User: The target is a DUF1476 domain-containing protein from Alphaproteobacteria, possibly just one domain of it.

Target sequence: MKTYDNPGKASEKKFVLEAQQEFKAESRRNKKLAVWVGELLGKSEKETKSYVTEVIMADMEEAGDEDVFRKIRADLDAANLDISDTVLRDRMRLLMEEAREEIAAEAGLL

Starting nanobody (VHH): QVQLVESGGGLVQVGGSLRLSCVVSGSSFSRRIMGWYRQAPGKRREMVADIDRRGYAIYAGSVKGRFTISRDNAKKTSYLQMNNVKPEDTGVYYCRLLSGGTYWGQGTQVTVSS

Backbone model:
């Protein structure tokens, strides 16, 4: 007999774990995105570390990715980089997929 | 322990061609963005090209139409085909693997001479 949790508690733990996983993945994606864009912008390693902070802070203002997208779009435009909105959104999605895979593997869920 | 080893650099005449290779060991190559960057003396390292796991490539404006990045996931190798090279292409070329950390190769020198 005896599990440590009843079914209701197991469902609550699963939900909390999944939300924590998604939060970790989003943070991981923002770092990946900031590194990628920082290098496109020609930033040094030191400047890129600062840029990571800027991107993470931009994401904290509202739910969803639009604040991050607008931040990156503005920075690319200021540098006259010819990267379309479609390409940027595709790379953001790809990096989020990578981040989710990494976080799941680190947690032993794959 | 991820290692990236570039090869194929050397002397090439203006208008000529050169193919760079980057072999990756110790990592999940196939899932990652691979890139080529270059640095001329006294300048910042700049992106030349990158390619994602689906094969979609992005190029710096200065090399678009002349350089082609590709990857062979079975060989864990990224390639940079440099055609119609110009003196401005002279520099040290670095392979890059974008992952949880930042991984770079040691670099390979490309010198374009007339």
């Amino acid at each position: 007999m005896k599990t440590y949790d009843n079914p209701g508690k197991a469902s609550e733990k699963k939900f909390v774990l999944e939300a924590q996983q998604e939060f970790k993945a989003e943070s991981r994606r923002n770092k990946k995105l900031a590194v990628w864009v920082g290098e496109l912008l020609g930033k040094s390693e030191k400047e890129t570390k600062s840029y990571v902070t800027e991107v993470i802070m931009a994401d904290m203002e509202e739910a969803g990715d639009e604040d991050v997208f607008r931040k990156i779009r503005a920075d690319l435009d200021a540098a006259n980089l010819d990267i379309s909105d479609t390409v940027l959104r595709d790379r953001m999605r790809l990096l989020m997929e990578e981040a989710r895979e990494e976080i799941a593997a680190e947690a032993g869920l794959l | 322990q991820v290692q990236l080893v570039e090869s194929g650099g050397g002397l090439v005449q203006v208008g000529g061609s050169l193919r760079l290779s980057c072999v990756v060991s110790g990592s999940s190559f196939s899932r990652r963005i691979m890139g080529w960057y270059r640095q001329a003396p006294g300048k910042r390292r700049e992106m030349v090209a990158d390619i994602d796991r689906r094969g979609y490539a992005i190029y710096a404006g200065s090399v678009k139409g002349r350089f082609t990045i590709s990857r062979d996931n079975a060989k864990k190798t990224s390639y940079l085909q440099m055609n119609n090279v110009k003196p401005e292409d002279t520099g040290v070329y670095y392979c890059r693997l974008l992952s949880g950390g930042t991984y770079w190769g040691q670099g390979t020198q490309v010198t374009v001479s007339s």

Where does the binder sit?

Advisor: On a mostly helical surface, where the target's Val35, Trp36, Leu94 and Leu95 lie among charged residues such as Glu39, Arg91 and Glu101. All structures and binding outcomes here are computed, not measured. Numbering is sequential along each chain, with no antibody scheme.

User: Binder Arg53, in CDR2, rests against target Leu94 and forms salt bridges with Glu97 and Glu101. Could p.Arg53Thr weaken the interaction?

Advisor: Yes, it likely weakens it greatly, and no reliable binding pose emerges. Threonine is short and uncharged, so it presumably cannot cover the leucine or pair with the glutamates. The starting design remains the running best.

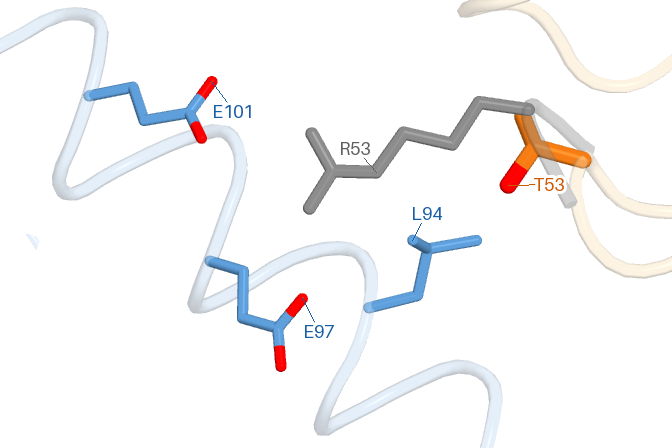
Mutation p.Arg53Thr beside target Leu94, Glu97 and Glu101, with the old side chain gray, the new one orange and target residues blue. Only one of the repeated predictions is pictured each time, with dashes for its possible hydrogen bonds; a bond that most other predictions lack is treated as absent in the text.

User: Binder Ser99, in CDR3, only grazes target Lys32. If we swap in p.Ser99Glu, does the binder hold on any differently?

Advisor: Yes, it is predicted to hold on better. Glu99 makes a backbone hydrogen bond with target Lys32, while binder Thr102 replaces Arg96 in packing against target Glu39. An acid may also suit the nearby lysine's charge. This variant becomes the running best.

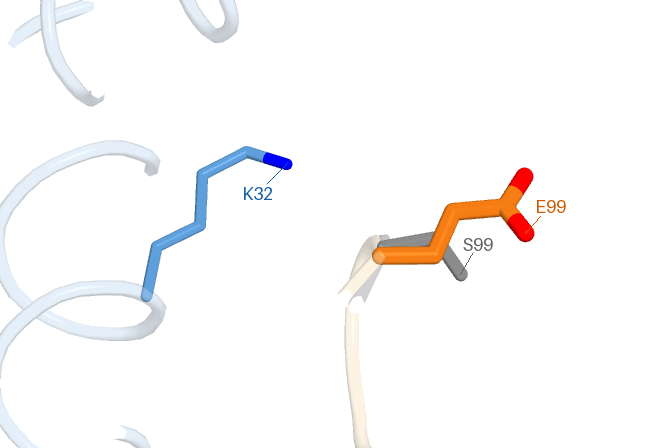
Mutation p.Ser99Glu with target Lys32.

User: Binder Leu98, in CDR3, lies against target Val35 and Trp36. Is p.Leu98Ile favourable or unfavourable?

Advisor: Strongly unfavourable, by prediction. Ile98 keeps the Trp36 contact but loses Val35, and binder Arg54 loses its salt bridge to target Asp90. Isoleucine branches closer to the backbone, so shape probably matters here as well as hydrophobicity. Leucine stays.

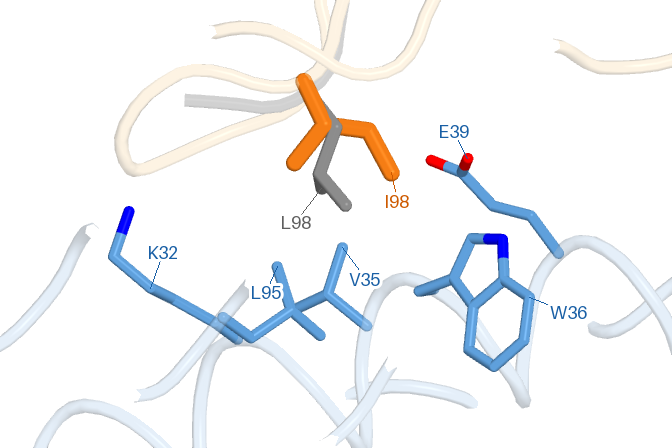
Mutation p.Leu98Ile among target Lys32, Val35, Trp36, Glu39 and Leu95.

User: Binder Asp52, in CDR2, touches target Arg91 and Leu94 and forms a salt bridge with Arg91, but sits near the like-charged Asp90. Good or bad for binding: p.Asp52Asn?

Advisor: Very bad in the prediction, with no dependable pose. Asparagine has nearly the same shape without the charge, suggesting that attraction to Arg91 outweighs any repulsion from Asp90. The mutation is dropped.

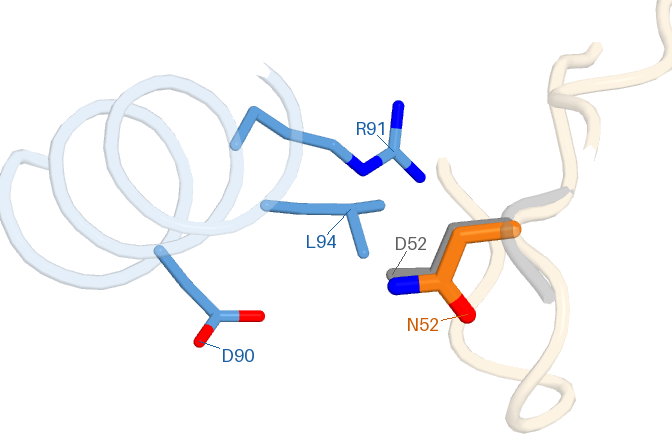
Mutation p.Asp52Asn laid onto the earlier design's pose, with target Asp90, Arg91 and Leu94.

User: Binder Thr102, in CDR3, hydrogen-bonds to target Glu39 and nestles against it. Would the binder bind better or worse after p.Thr102Gly?

Advisor: Worse, the prediction says. Gly102 makes no lasting contact, and binder Glu99 loses its hydrogen bond. Binder Ile33 and Arg96 gain packing on target Arg91 and Glu39 respectively, apparently without compensating. Losing the hydroxyl and loosening the loop could both contribute. Threonine stays.

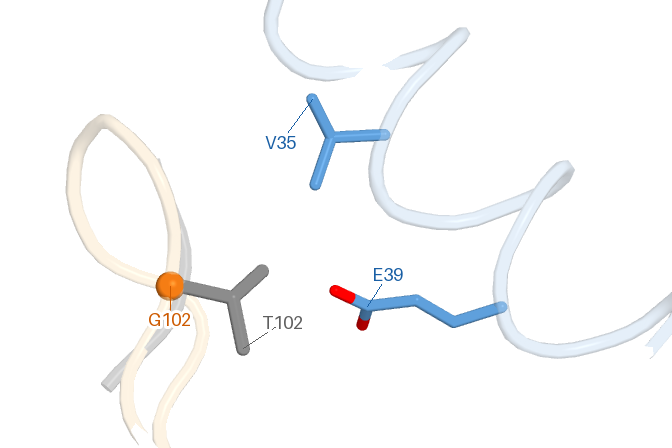
Mutation p.Thr102Gly near target Val35 and Glu39.

User: Binder Gly100, in CDR3, just brushes target Lys31 and Lys32. Statement: p.Gly100Pro would impair recognition. True?

Advisor: True, recognition is predicted to suffer badly. Pro100 does press against both lysines, and binder Ile33 and Arg96 gain packing. However, the binder loses Glu99's hydrogen bond, Arg32's salt bridge to target Glu98 and Asp52's packing on target Arg91. Proline's constrained backbone may distort the loop. The running best is unchanged.

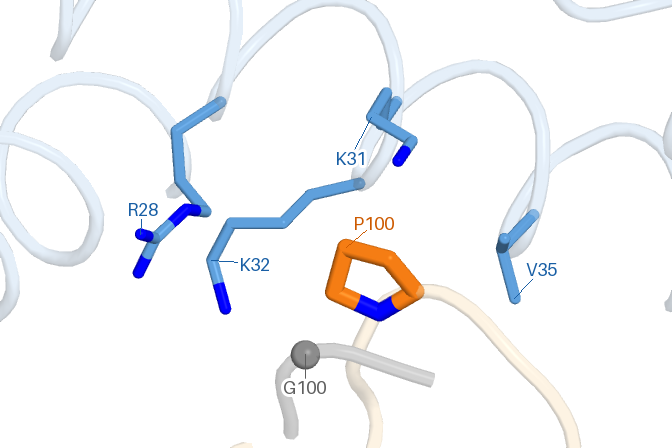
Mutation p.Gly100Pro with target Arg28, Lys31, Lys32 and Val35.

User: Back to binder Asp52, paired with target Arg91 and touching Leu94. Could p.Asp52Tyr weaken the interaction?

Advisor: Yes, it likely weakens it severely, leaving no trustworthy pose. Tyrosine removes the charge, as asparagine does, and its ring may also crowd the site. Aspartate stays.

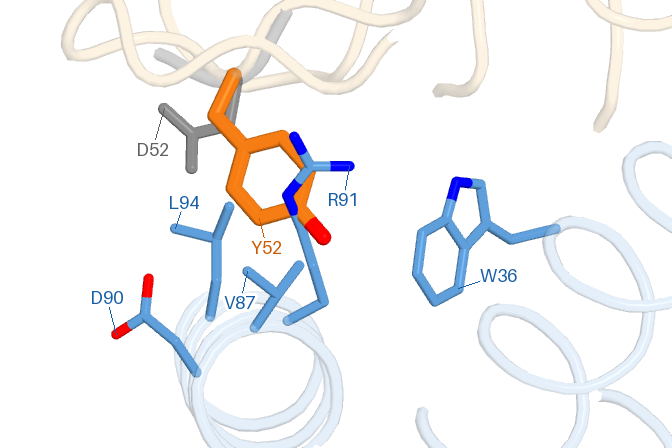
Mutation p.Asp52Tyr laid onto the earlier design's pose, with target Trp36, Val87, Asp90, Arg91 and Leu94.

User: Binder Ile33, in CDR1, leans on target Leu94. With p.Ile33Glu, does the binder hold on any differently?

Advisor: Yes, it is predicted to lose much of its hold, and no convincing pose is found. Burying a carboxylate beside leucine is probably costly, even with target Arg91 nearby. The mutation is not kept.

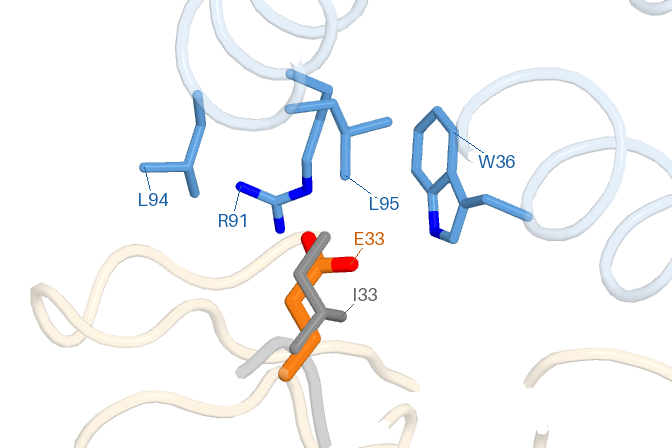
Mutation p.Ile33Glu among target Trp36, Arg91, Leu94 and Leu95.

User: Binder Arg54, in CDR2, forms a salt bridge with target Asp90, and Arg96, in CDR3, with target Glu39. State whether p.Arg54Lys plus p.Arg96Lys is favourable or unfavourable.

Advisor: Unfavourable, as modelled. Lys96 keeps its salt bridge, but Lys54 loses Asp90 and sits near the positive target Arg93. Binder Arg53 also loses its bridge to target Glu101, and binder Glu99 its hydrogen bond. Charge alone seems insufficient, although neither mutation can be blamed separately. Both arginines stay.

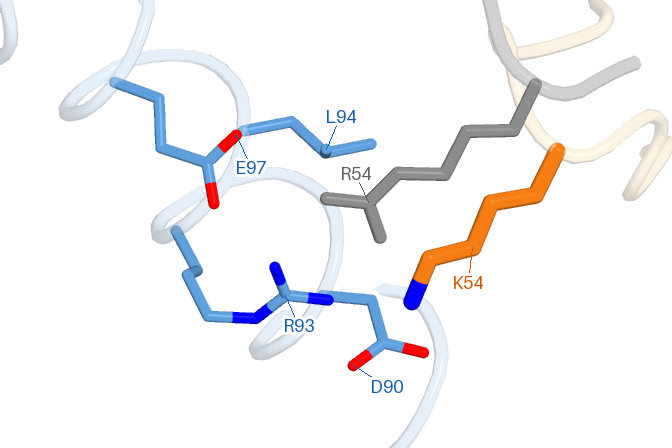
Mutation p.Arg54Lys with target Asp90, Arg93, Leu94 and Glu97.

User: Take binder Arg54 alone, with its bridge to target Asp90. Good or bad: p.Arg54Ile?

Advisor: Bad, according to the prediction. Ile54 finds no stable partner, while binder Ile58 slips off target Val87 and binder Thr102 stops packing on target Glu39. This charged patch probably needs arginine's reach and charge, so the running best stands.

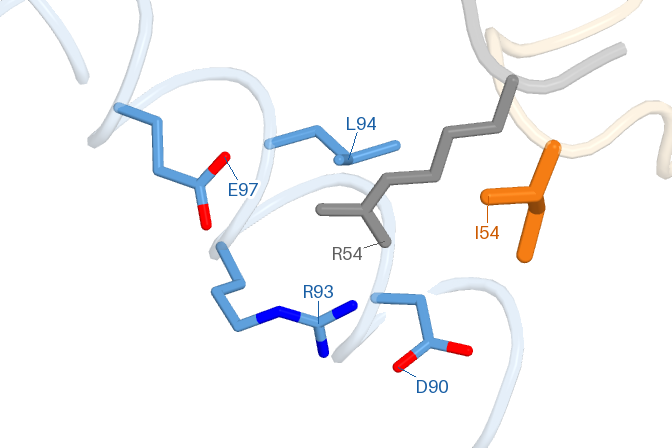
Mutation p.Arg54Ile with target Asp90, Arg93, Leu94 and Glu97.

User: Binder Asp52 and Arg54 pair with target Arg91 and Asp90 respectively. Would binding be better or worse after p.Asp52Glu with p.Arg54Ser?

Advisor: Far worse, apparently, with no credible predicted pose. Glutamate keeps the charge but may be too long, and serine cannot form a salt bridge. Their effects cannot be separated, and neither is carried forward.

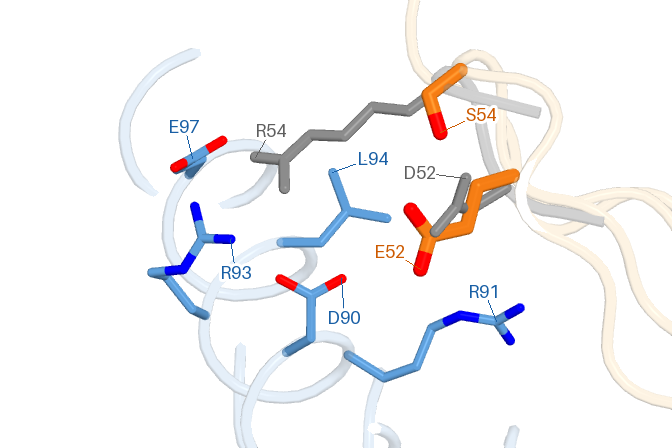
Mutations p.Asp52Glu and p.Arg54Ser laid onto the earlier design's pose, with target Asp90, Arg91, Arg93, Leu94 and Glu97.

User: Binder Gly100 still only skims target Lys31 and Lys32. Statement: p.Gly100Tyr would impair recognition. True?

Advisor: Not true; recognition is predicted to improve. Tyr100 reaches target Arg28 and lies against it, a pairing that suits aromatic rings. Unlike proline, tyrosine probably adds contact without forcing the backbone. This variant, carrying Glu99 and Tyr100, is the new running best.

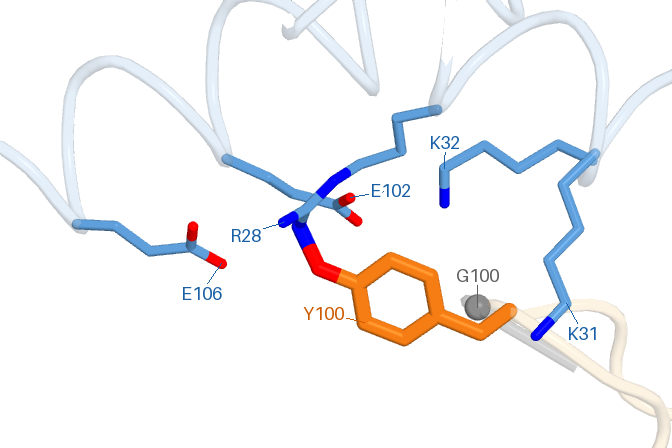
Mutation p.Gly100Tyr with target Arg28, Lys31, Lys32, Glu102 and Glu106.

User: Binder Gly101, in CDR3, has no consistent target contact. Could p.Gly101Pro weaken the interaction?

Advisor: Unlikely; predicted binding stays similar. Pro101 makes no lasting contact either. Binder Tyr100 shifts from target Arg28 to Val35, and binder Glu99 gains a salt bridge to target Lys32 but approaches the like-charged Glu102. Binder Arg32 loses its bridge to target Glu98, and Asp52 its packing on target Arg91. These changes seem to cancel, and glycine stays.

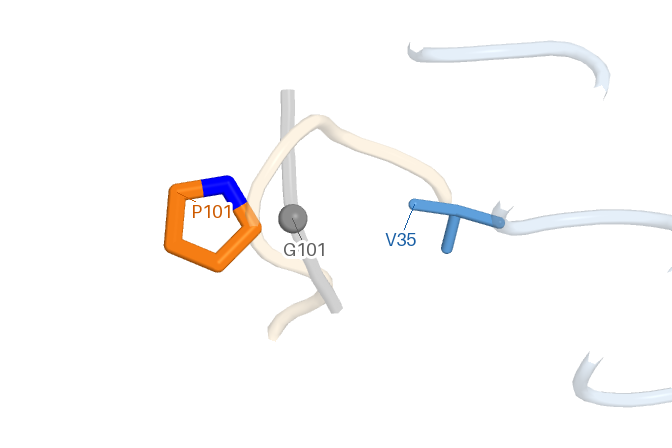
Mutation p.Gly101Pro with target Val35.

User: In the binder's CDR1, Ser28 has no regular partner, and Ile33 now touches target Leu95. With p.Ser28Asp and p.Ile33Phe, does the binder hold on any differently?

Advisor: Yes, it is expected to hold on better. Asp28 makes no persistent contact, while Phe33 fits against target Trp36, Arg91, Leu94 and Leu95. Binder Asp50 gains a backbone hydrogen bond with target Arg91, and binder Arg96 packs against target Glu39. The ring plausibly fills a hydrophobic hollow, consistent with glutamate's poor showing there, but no variant isolates its effect. Both mutations join the running best.

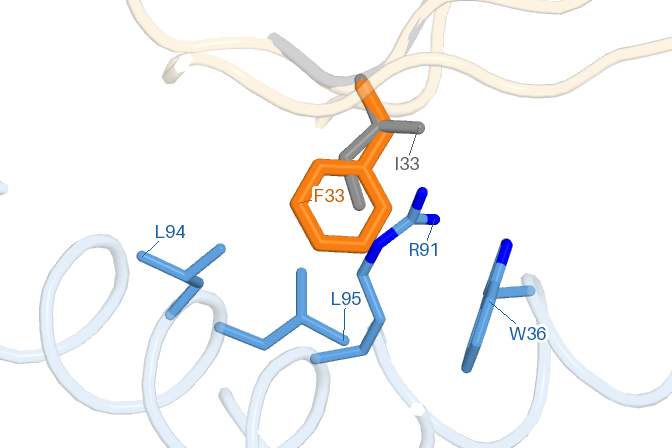
Mutation p.Ile33Phe among target Trp36, Arg91, Leu94 and Leu95.

User: Binder Arg32, in CDR1, lies along target Glu98 and forms salt bridges with it and Glu102, despite target Lys32 nearby. Binder Leu98 touches target Val35 and Trp36. Is p.Arg32Thr with p.Leu98Tyr favourable or unfavourable?

Advisor: Strongly unfavourable, by prediction. Thr32 loses touch with the target, and Tyr98 trades Val35 and Trp36 for Leu95. Binder Asp50 and Glu99 lose their backbone hydrogen bonds, Tyr100 moves from target Lys31 to Glu102, and Arg53 gains a bridge to target Glu97. Lost charge pairing, an oversized ring or both could be responsible. Neither is kept.

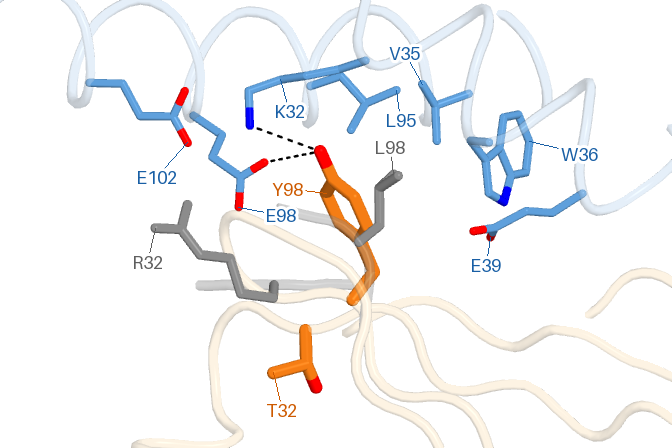
Mutations p.Leu98Tyr and p.Arg32Thr with target Lys32, Val35, Trp36, Glu39, Leu95, Glu98 and Glu102.

User: With Asp28 and Phe33 in place, binder Gly101 still lacks a partner. Good or bad: p.Gly101Pro?

Advisor: Neither, as predicted here. Pro101 stays clear of the target, and binder Tyr100 again trades target Arg28 for Val35. Binder Glu99 loses its hydrogen bond and nears target Glu102, while binder Arg31 gains packing on target Glu101. The position seems tolerant, and the running best is unchanged.

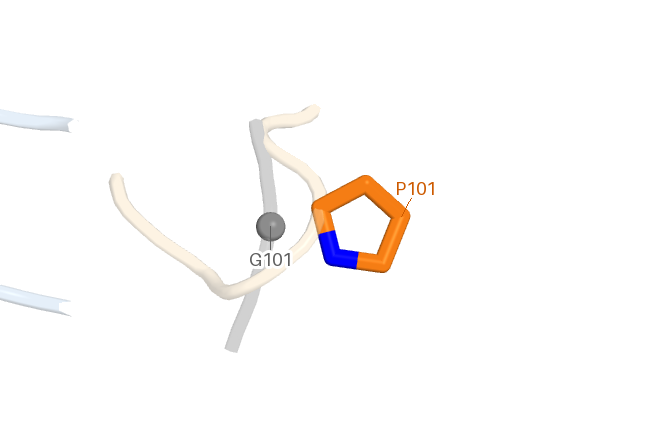
Mutation p.Gly101Pro, with no target residue close enough to draw.

User: Which design is best overall?

Advisor: The one carrying p.Ser28Asp, p.Ile33Phe, p.Ser99Glu and p.Gly100Tyr. It is predicted to bind far better than the start, with a confidently modelled interface.

Final sequence: QVQLVESGGGLVQVGGSLRLSCVVSGSDFSRRFMGWYRQAPGKRREMVADIDRRGYAIYAGSVKGRFTISRDNAKKTSYLQMNNVKPEDTGVYYCRLLEYGTYWGQGTQVTVSS

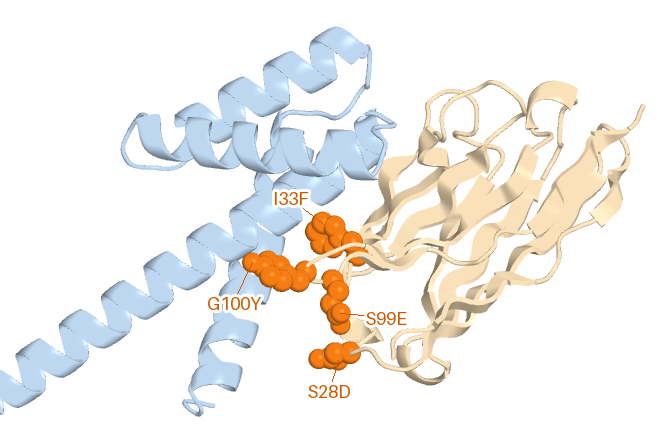
The whole final complex, with the target pale blue, the binder pale orange and side chains that differ from the start as orange spheres.

User: What does this target want from a binder?

Advisor: The predictions favour a well-fitted hydrophobic centre ringed by matched charges. Centrally, that means binder Leu98 against target Val35 and Trp36, and a nonpolar residue at binder position 33, probably best as phenylalanine, against target Trp36, Leu94 and Leu95.

Around it, they favour binder Asp52 paired with target Arg91, and arginines at binder positions 53 and 54 reaching target Glu101 and Asp90. Binder Arg32 and Arg96 also pair with target acids, though neither is changed alone. In CDR3, they favour Glu99 by target Lys32, Tyr100 against target Arg28 and Lys31, and Thr102 hydrogen-bonded to target Glu39.

On the binder, the predictions argue against neutralising Asp52, shortening the CDR2 arginines, putting an acid at 33, or using isoleucine at 98, proline at 100 or glycine at 102. Even conservative swaps can be costly where shape or charge is closely matched.